Side-chain edits in a minibinder for HoxW

The target is the Ni,Fe-hydrogenase maturation factor HoxW from Cycloclasticus.

Target sequence: MAKLLIIGYGNPARGDDALGPLVAEHIESLKSLRHWQHIDVLTAYQLQIENVMDLVDYQTVLFIDADSQINSPYLLTRCQPEVGQSYTSHALTPDALLAVYQQVYKTAPPACYLLKMAGYAFELGQPLSSIATENLRLAKDFVEHCCQRSEQSVLFDDHEMMELSTAYA

Starting binder sequence: PSAEVERLLREHAEYVQEMHRKIIKAFREGDIDLAEKLIIEMAEKHEEFKRKVREEPGADLPEVLEELHKRVDVLFDQDQ

Predicted starting complex, target first:
Amino acid sequence: MAKLLIIGYGNPARGDDALGPLVAEHIESLKSLRHWQHIDVLTAYQLQIENVMDLVDYQTVLFIDADSQINSPYLLTRCQPEVGQSYTSHALTPDALLAVYQQVYKTAPPACYLLKMAGYAFELGQPLSSIATENLRLAKDFVEHCCQRSEQSVLFDDHEMMELSTAYA
Amino acid sequence: PSAEVERLLREHAEYVQEMHRKIIKAFREGDIDLAEKLIIEMAEKHEEFKRKVREEPGADLPEVLEELHKRVDVLFDQDQ
């Protein structure tokens, strides 16, 4: 049974919005090459309400998405259910999805994290920007490290989160 | 996949797409109670789908779920 689910989401036709899916595709390739059985990988154009069903039976979920507001190549945050969010928005977030999970399943959701990756160019038809290409390389290395450590009991403990927050390179 | 797995996939993907439309409509109309009931119904049906796939000889549930995800995305694209 896989313990970790990776969900990379974004629109690959919109420049740096491809970052999430590209990391997920890289991990899928590593899973096949290294015969990892503890990882499942999904990609999505955008998060939808029905993705709440994808979270069932995992210990940890890692969401990966492009972000235009961060000052580092990537930033890892812990997801928590978001109270009061409208589910009719075009941009359903992992926090909103966790709120749905709690209401539907009435149990604690898996530990969910969001890897935000810095993106700069999001127009339809744009290729990945050269800065985002470097951020992609760094994020791939980080997520590979997480996958290698996921056979330990806690993928992202408080100590690891603090180290990641301060180890920006 | 087997013919039975293929039938299960097709039916469930279409069901999920229909439920998505109903849930979004309920939210837009402010009927939060209906939206929650519909999500719960869909979640229960999804567990039933997973159980039926597990009962099929030779089926690999992770692969079937990946294929379901792809089909649901295609159905949204065609209807959007």
């Amino acid at each position: 049974m896989a313990k970790l689910l990776i969900i990379g989401y974004g629109n690959p036709a919109r420049g740096d919005d491809a970052l999430g899916p590209l990391v997920a595709e890289h991990i899928e390739s590593l899973k096949s090459l290294r015969h990892w059985q503890h990882i499942d990988v999904l990609t999505a154009y955008q998060l939808q309400i029905e993705n709440v069903m994808d979270l069932v039976d995992y210990q940890t979920v890692l969401f990966i998405d492009a972000d235009s507001q961060i000052n580092s190549p990537y930033l890892l945050t812990r997801c928590q259910p978001e109270v009061g969010q409208s589910y009719t928005s075009h941009a359903l977030t992992p926090d909103a999805l966790l709120a749905v999970y709690q209401q539907v399943y009435k149990t604690a959701p898996p530990a969910c994290y969001l890897l935000k990756m810095a993106g700069y160019a999001f127009e339809l038809g744009q290729p990945l920007s050269s800065i985002a290409t470097e951020n992609l390389r760094l994020a791939k290395d980080f997520v590979e490290h997480c996958c290698q450590r996921s056979e330990q009991s806690v993928l992202f403990d408080d100590h690891e989160m603090m180290e990641l927050s301060t180890a920006y390179a | 996949p087997s013919a039975e797995v293929e039938r299960l996939l097709r039916e469930h993907a279409e069901y999920v797409q229909e439920m998505h439309r109903k849930i979004i409509k309920a939210f837009r109309e402010g009927d939060i109670d209906l939206a929650e009931k519909l999500i719960i119904e869909m979640a229960e049906k999804h567990e039933e789908f997973k159980r039926k796939v597990r009962e099929e000889p030779g089926a690999d549930l992770p692969e079937v779920l990946e294929e379901l995800h792809k089909r649901v995305d295609v159905l949204f694209d065609q209807d959007q």

All structures and binding effects described here are predicted by computation, and none has been measured in a laboratory.

1. The first round applies F27R and H46Y to the starting design, which is the reference until a variant surpasses it. Predicted binding is far weaker. In the reference, binder Phe27 on helix 1 rests against target Ile49 and Tyr87, while binder His46 on helix 2 meets target Met53. The variant cannot be placed reliably on the target. Arginine probably suits the nonpolar patch poorly, though the larger tyrosine may also contribute.

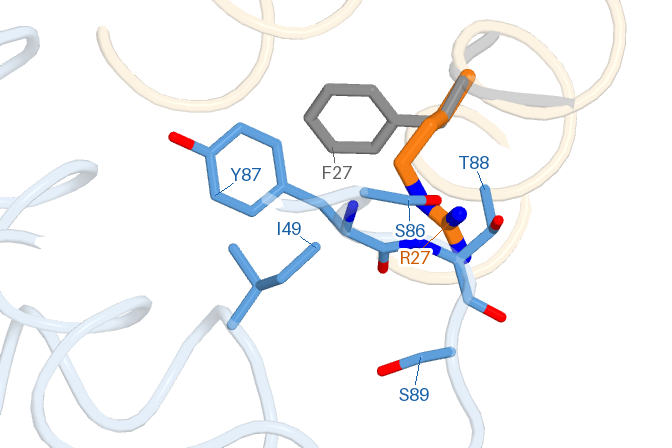
F27R is overlaid on the reference pose near target Ile49 and Tyr87, with the old side chain gray, the new one orange and target residues blue. Here and below, any dashes link polar atoms that lie close in one sampled model; some don't hold up in repeat predictions, and the text doesn't count them.

2. Pairing I23L with F27S weakens predicted binding. Binder Ile23, a helical turn from Phe27, only grazes target Ile49, so it has little direct contact to lose. The new pose is uncertain, but the likelier cost is at position 27, where a small, polar serine cannot cover the same surface as a phenyl ring.

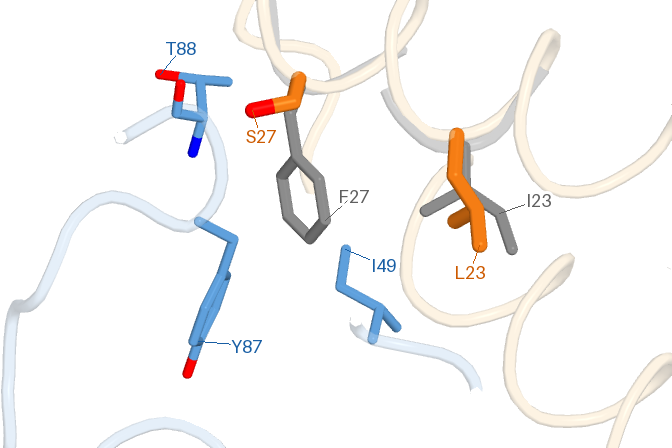
F27S and I23L are superimposed on the reference pose beside target Ile49, Tyr87 and Thr88.

3. With F27E and E47V, predicted binding is much weaker. Binder Glu47 on helix 2 makes only marginal contact with target Val56, whereas the other edit again trades the Phe27 ring for a charge. No dependable pose emerges. Taken with round 1, this suggests that the patch around target Ile49 disfavors charge of either sign.

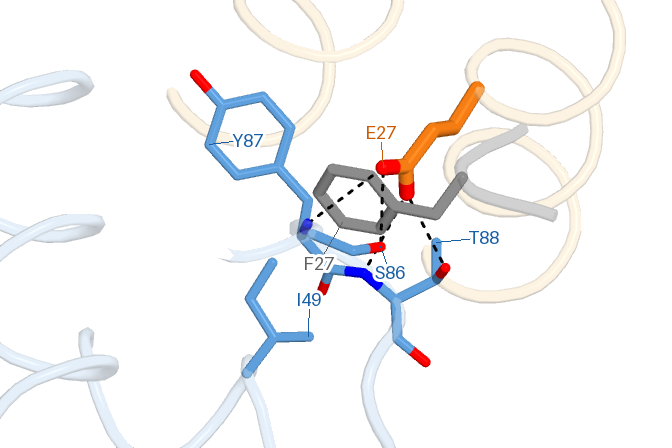
F27E is shown with target Ile49, Tyr87 and Thr88.

4. The edits E36F and D77R make predicted binding far stronger, and this variant becomes the reference. On binder helix 2, Glu36 scarcely reaches target Gln103, but Phe36 lies against target Tyr87, Val100 and Gln103, plausibly burying more nonpolar surface. On helix 3, Asp77 has no lasting contact, while the longer Arg77 reaches the ring of target Tyr45. Binder His69 also gains a hydrogen bond to target Asp54. Either edit, or both, could account for the gain.

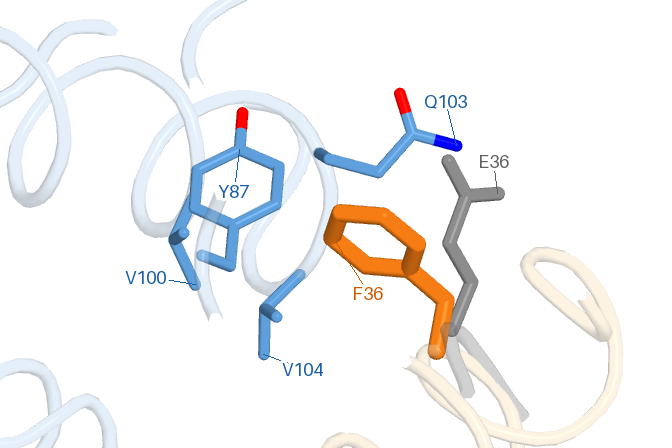
E36F appears among target Tyr87, Val100, Gln103 and Val104.

5. Next come F36Q and H46W, and predicted binding is far weaker than for the new reference. Glutamine removes the binder's ring from target Tyr87, Val100 and Gln103, and tryptophan adds bulk where binder His46 meets target Met53. Lost packing and crowding are both plausible, but there is no trustworthy pose to distinguish them.

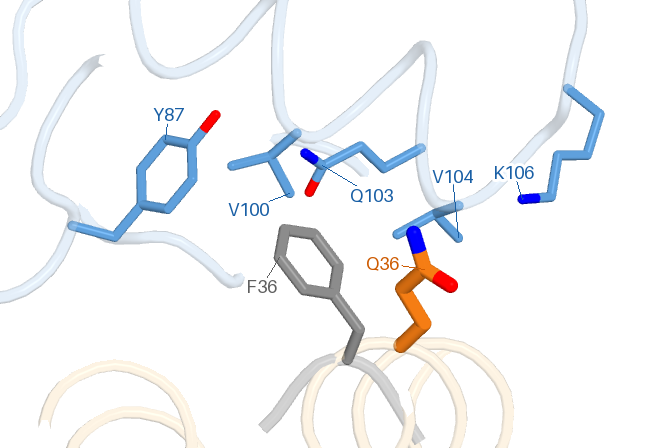
F36Q is drawn beside target Tyr87, Val100 and Gln103.

6. Combining H20L with H69N sharply weakens predicted binding. In the reference, binder His20 on helix 1 hydrogen-bonds to target Glu50, and binder His69 on helix 3 bonds to target Asp54 and the Thr43 backbone. In the variant the binder shifts, leaving its Leu20 against target Ala13 and its Asn69 just brushing target Leu124. Binder Phe27, Phe36 and Phe76 also lose contacts. The histidines' directional bonds may help set the binder's orientation, and a leucine side chain cannot form them.

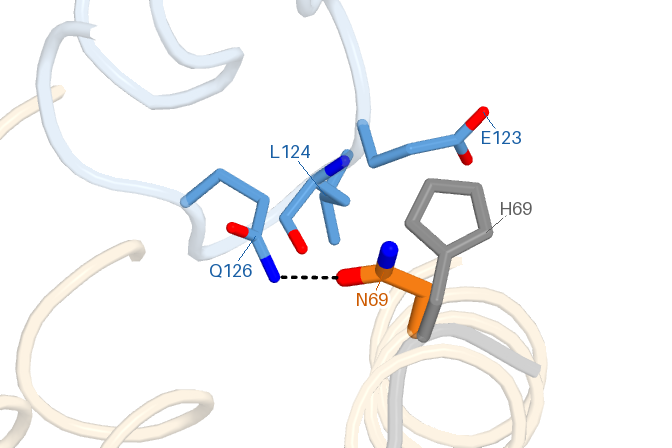
H69N is shown near target Glu123, Leu124 and Gln126, with the reference binder overlaid on the new pose.

7. This round introduces I39Y and F76Y, giving far weaker predicted binding. Binder Ile39 on helix 2 nestles among target Ile49, Val100 and Val104, and binder Phe76 on helix 3 lies against target Gln48 and Glu50. The variant's placement is unresolved. Position 76 gains only a hydroxyl, so the stronger suspect is the large ring introduced into the aliphatic cluster at position 39.

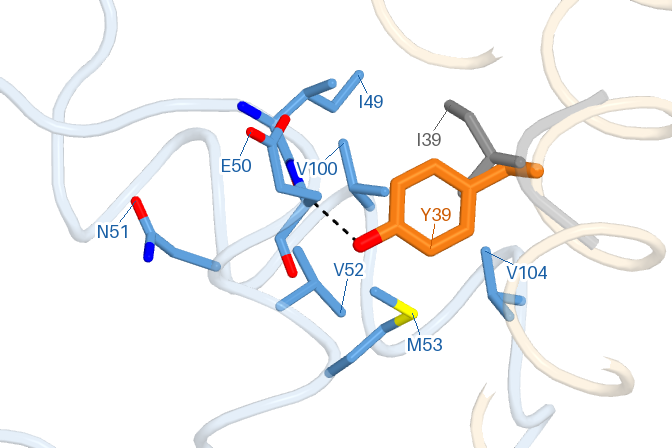
I39Y is pictured with nearby target residues, including Ile49, Met53, Val100 and Val104.

8. When I39V accompanies D73A, predicted binding is again much weaker. Binder Val39, a carbon smaller than isoleucine, keeps its contact with target Val104 but loses Ile49 and Val100. On binder helix 3, Asp73 touches target Ala44 and Tyr45 and hydrogen-bonds to the Tyr45 backbone, whereas Ala73 has no stable partner. Both truncations may matter, and a new contact between binder His20 and target Gln48 does not offset them.

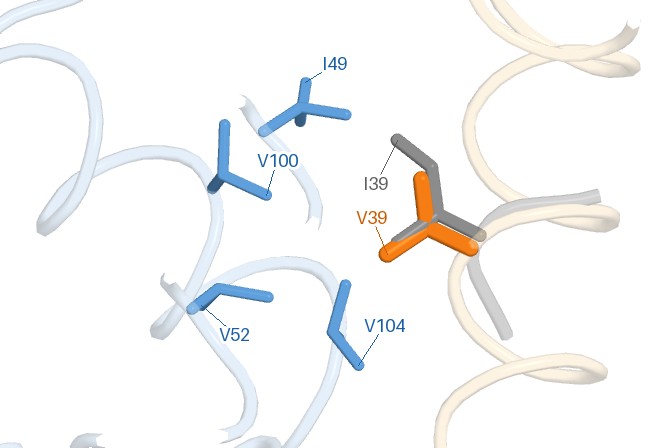
I39V is seen beside target Ile49, Val52, Val100 and Val104.

9. The pair F27G and Q80N leaves predicted binding far weaker. Binder Gln80, at the C terminus, only skims target Gln46 and Gln48. Glycine, however, removes the whole side chain that covers target Ile49, Tyr87 and Thr88, and it tends to destabilize helices. That seems the more probable cause, although the variant yields no reliable pose to inspect.

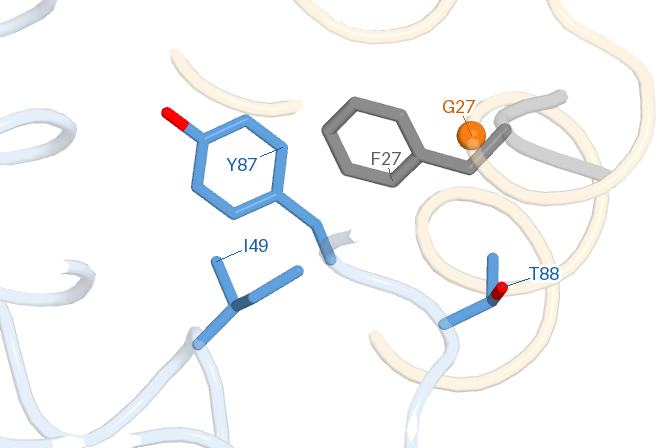
F27G is laid over the reference pose at target Ile49, Tyr87 and Thr88.

10. Introducing I39M and Q80R also greatly weakens predicted binding. Methionine is hydrophobic, but its long, flexible chain may fit target Ile49, Val100 and Val104 less well than branched isoleucine does. The new contacts cannot be assigned with confidence, and the added charge at the binder's lightly engaged terminus could also play a part.

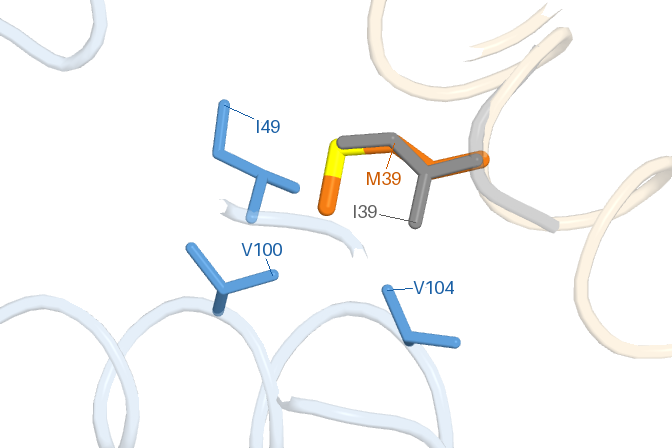
I39M is superimposed on the reference pose among target Ile49, Val100 and Val104.

11. With I24M and P62R, predicted binding is stronger, and both edits join E36F and D77R in the reference. On binder helix 1, Ile24 only grazes target Ile49, Tyr87 and Thr88, while the longer Met24 settles against Ile49. On helix 3, Pro62 has no steady partner, but Arg62 forms a salt bridge with target Asp40 and a hydrogen bond to target Tyr58. Greater reach and complementary charge may both help. Elsewhere, binder His20, Val72 and Phe76 gain packing, while binder Phe36 loses target Tyr87 and binder His69 and Asp73 each give up a hydrogen bond.

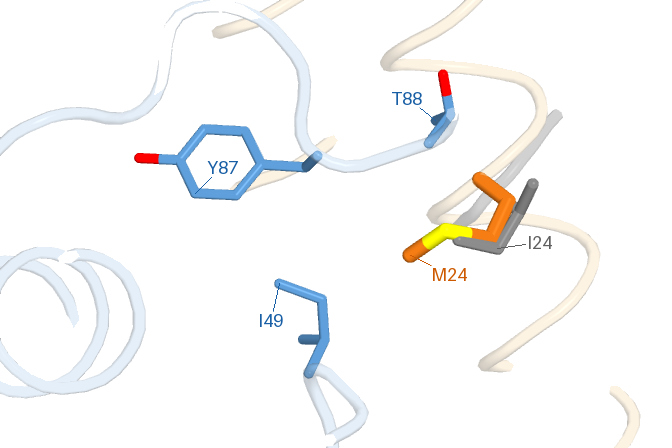
I24M appears next to target Ile49, Tyr87 and Thr88.

12. After F76V and Q80H, predicted binding is about the same, so the reference stands. Binder Phe76 lies against target Tyr45, Gln46 and Gln48, and Val76 keeps none of these contacts. Neither residue at position 80 engages the target consistently. The contacts do not explain why losing the ring costs so little.

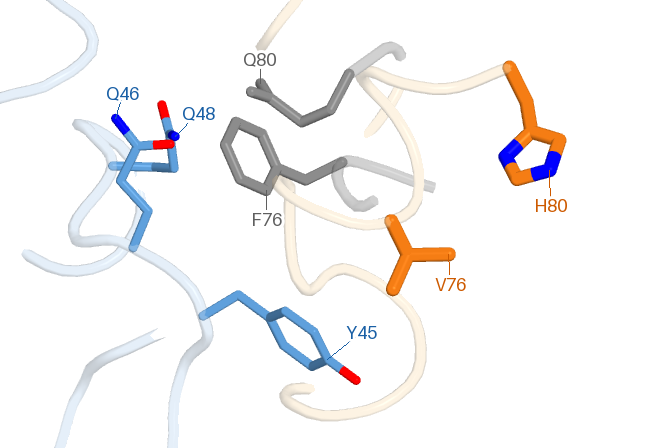
F76V and Q80H are drawn with target Tyr45, Gln46 and Gln48.

13. The edits I40L and R77L leave predicted binding essentially unchanged and are not kept. On binder helix 2, Leu40 meets target Val104 as Ile40 does, consistent with their similar size and chemistry. Binder Leu77 loses the arginine's contact with target Tyr45, but binder Asp73 now touches that residue, amid other gains and losses. Arg77 therefore appears replaceable in this setting.

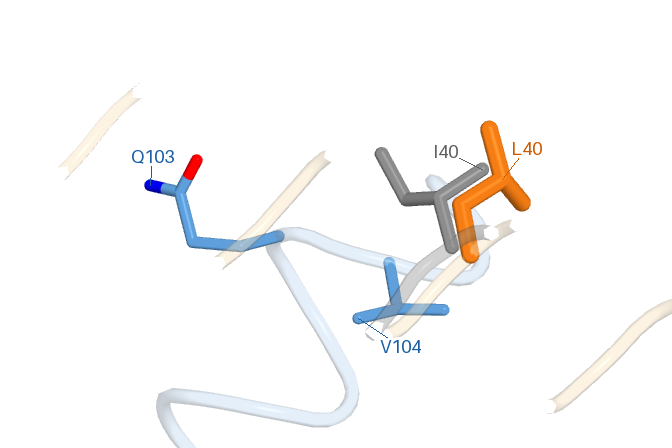
I40L is shown alongside target Gln103 and Val104.

14. Making I39L with F76Q produces little change in predicted binding, and the reference is retained. Binder Leu39 holds target Ile49 and Val104, though not Val100. Binder Gln76 stays against target Gln48 and exchanges the ring's other contacts for hydrogen bonds to target Gln48 and Glu50. A branched side chain of isoleucine's size seems acceptable at position 39, although the new bonds could be masking a cost.

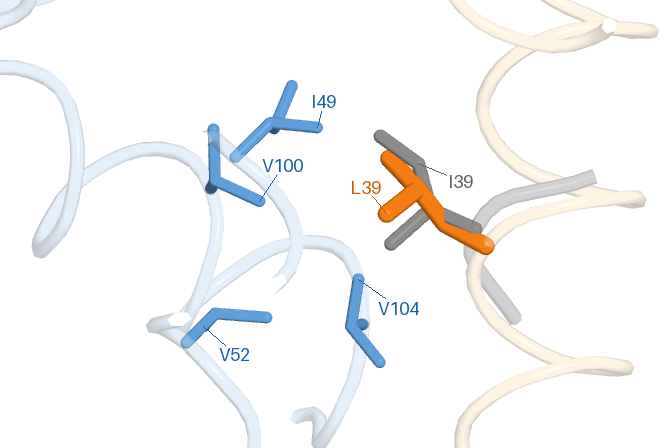
I39L sits near target Ile49, Val52, Val100 and Val104.

15. Together, R28N and I39S give far weaker predicted binding. On binder helix 1, Asn28 preserves the contact that Arg28 makes with target Thr88. Binder Ser39, in contrast, loses target Val100 and hardly reaches Ile49 and Val104. Binder Met24 also comes away from target Ile49, and a restored hydrogen bond from binder Asp73 to the target Tyr45 backbone does not compensate. An underfilled hydrophobic cluster is the likely explanation.

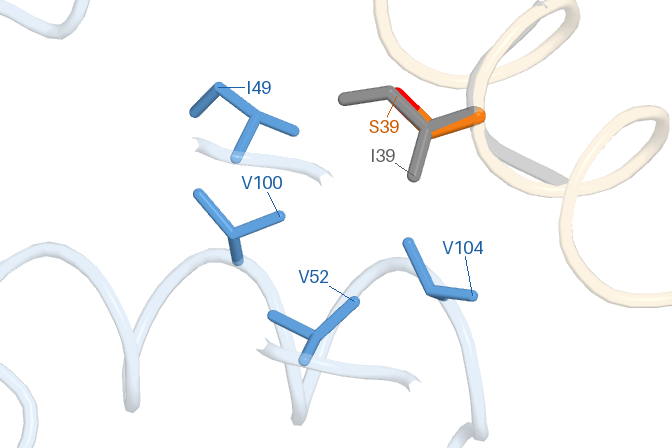
I39S is pictured with target Ile49, Val52, Val100 and Val104.

16. For F36R and D73I, predicted binding is much weaker. Binder Phe36 rests on target Val100 and Gln103, while binder Asp73 now only brushes target Ala44 and Tyr45. The variant has no well-defined pose. As in round 5, a polar replacement for the ring may be responsible, but an effect of Ile73 cannot be excluded.

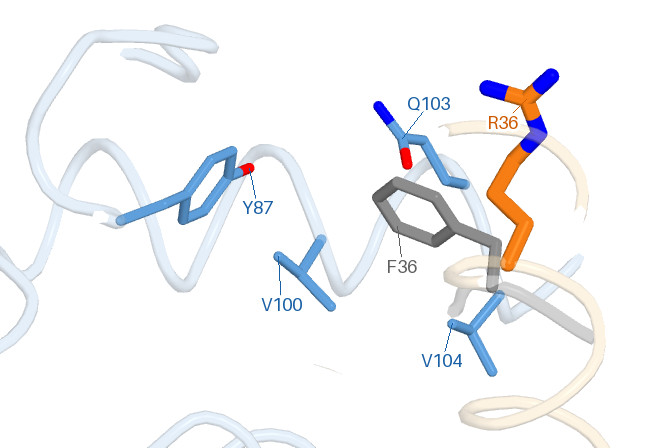
F36R is drawn among target Tyr87, Val100, Gln103 and Val104.

The best design overall is the reference from round 11, carrying I24M, E36F, P62R and D77R. Its predicted binding is far stronger than that of the starting design, and its interface is modelled with confidence.

Final binder sequence: PSAEVERLLREHAEYVQEMHRKIMKAFREGDIDLAFKLIIEMAEKHEEFKRKVREEPGADLREVLEELHKRVDVLFRQDQ

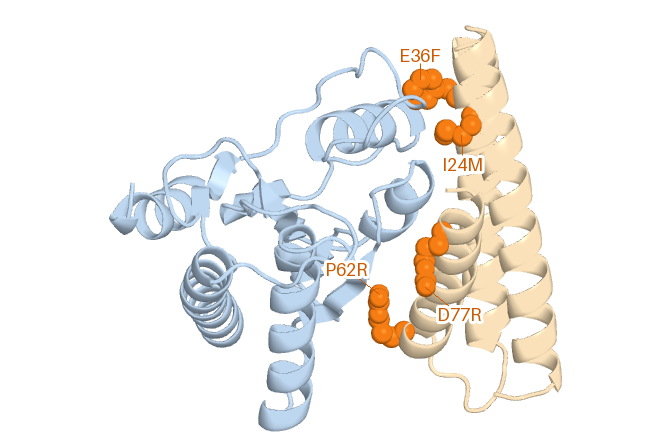
The final complex is shown with the target pale blue, the binder pale orange and the side chains that differ from the start as orange spheres.

The predictions favor a binder that covers target Ile49, Tyr87, Val100 and Val104 with well-fitted hydrophobic side chains. On the binder, this means phenylalanine at positions 27 and 36, isoleucine or perhaps leucine at 39 and 40, and possibly methionine at 24. Around that core they favor matched polar partners: binder His20 with target Glu50, binder His69 with the target Thr43 backbone, and binder Arg62 with target Asp40 and Tyr58. Binder positions 76, 77 and 80 each tolerate at least some change.

Because every edit is tested in a pair, these preferences are inferences, best supported at binder positions 27 and 39. The predictions argue against small or charged residues at 27, polar or charged ones at 36, and smaller, unbranched or aromatic ones at 39. More tentatively, they discourage larger rings at 46 and replacing the histidines at 20 and 69 together.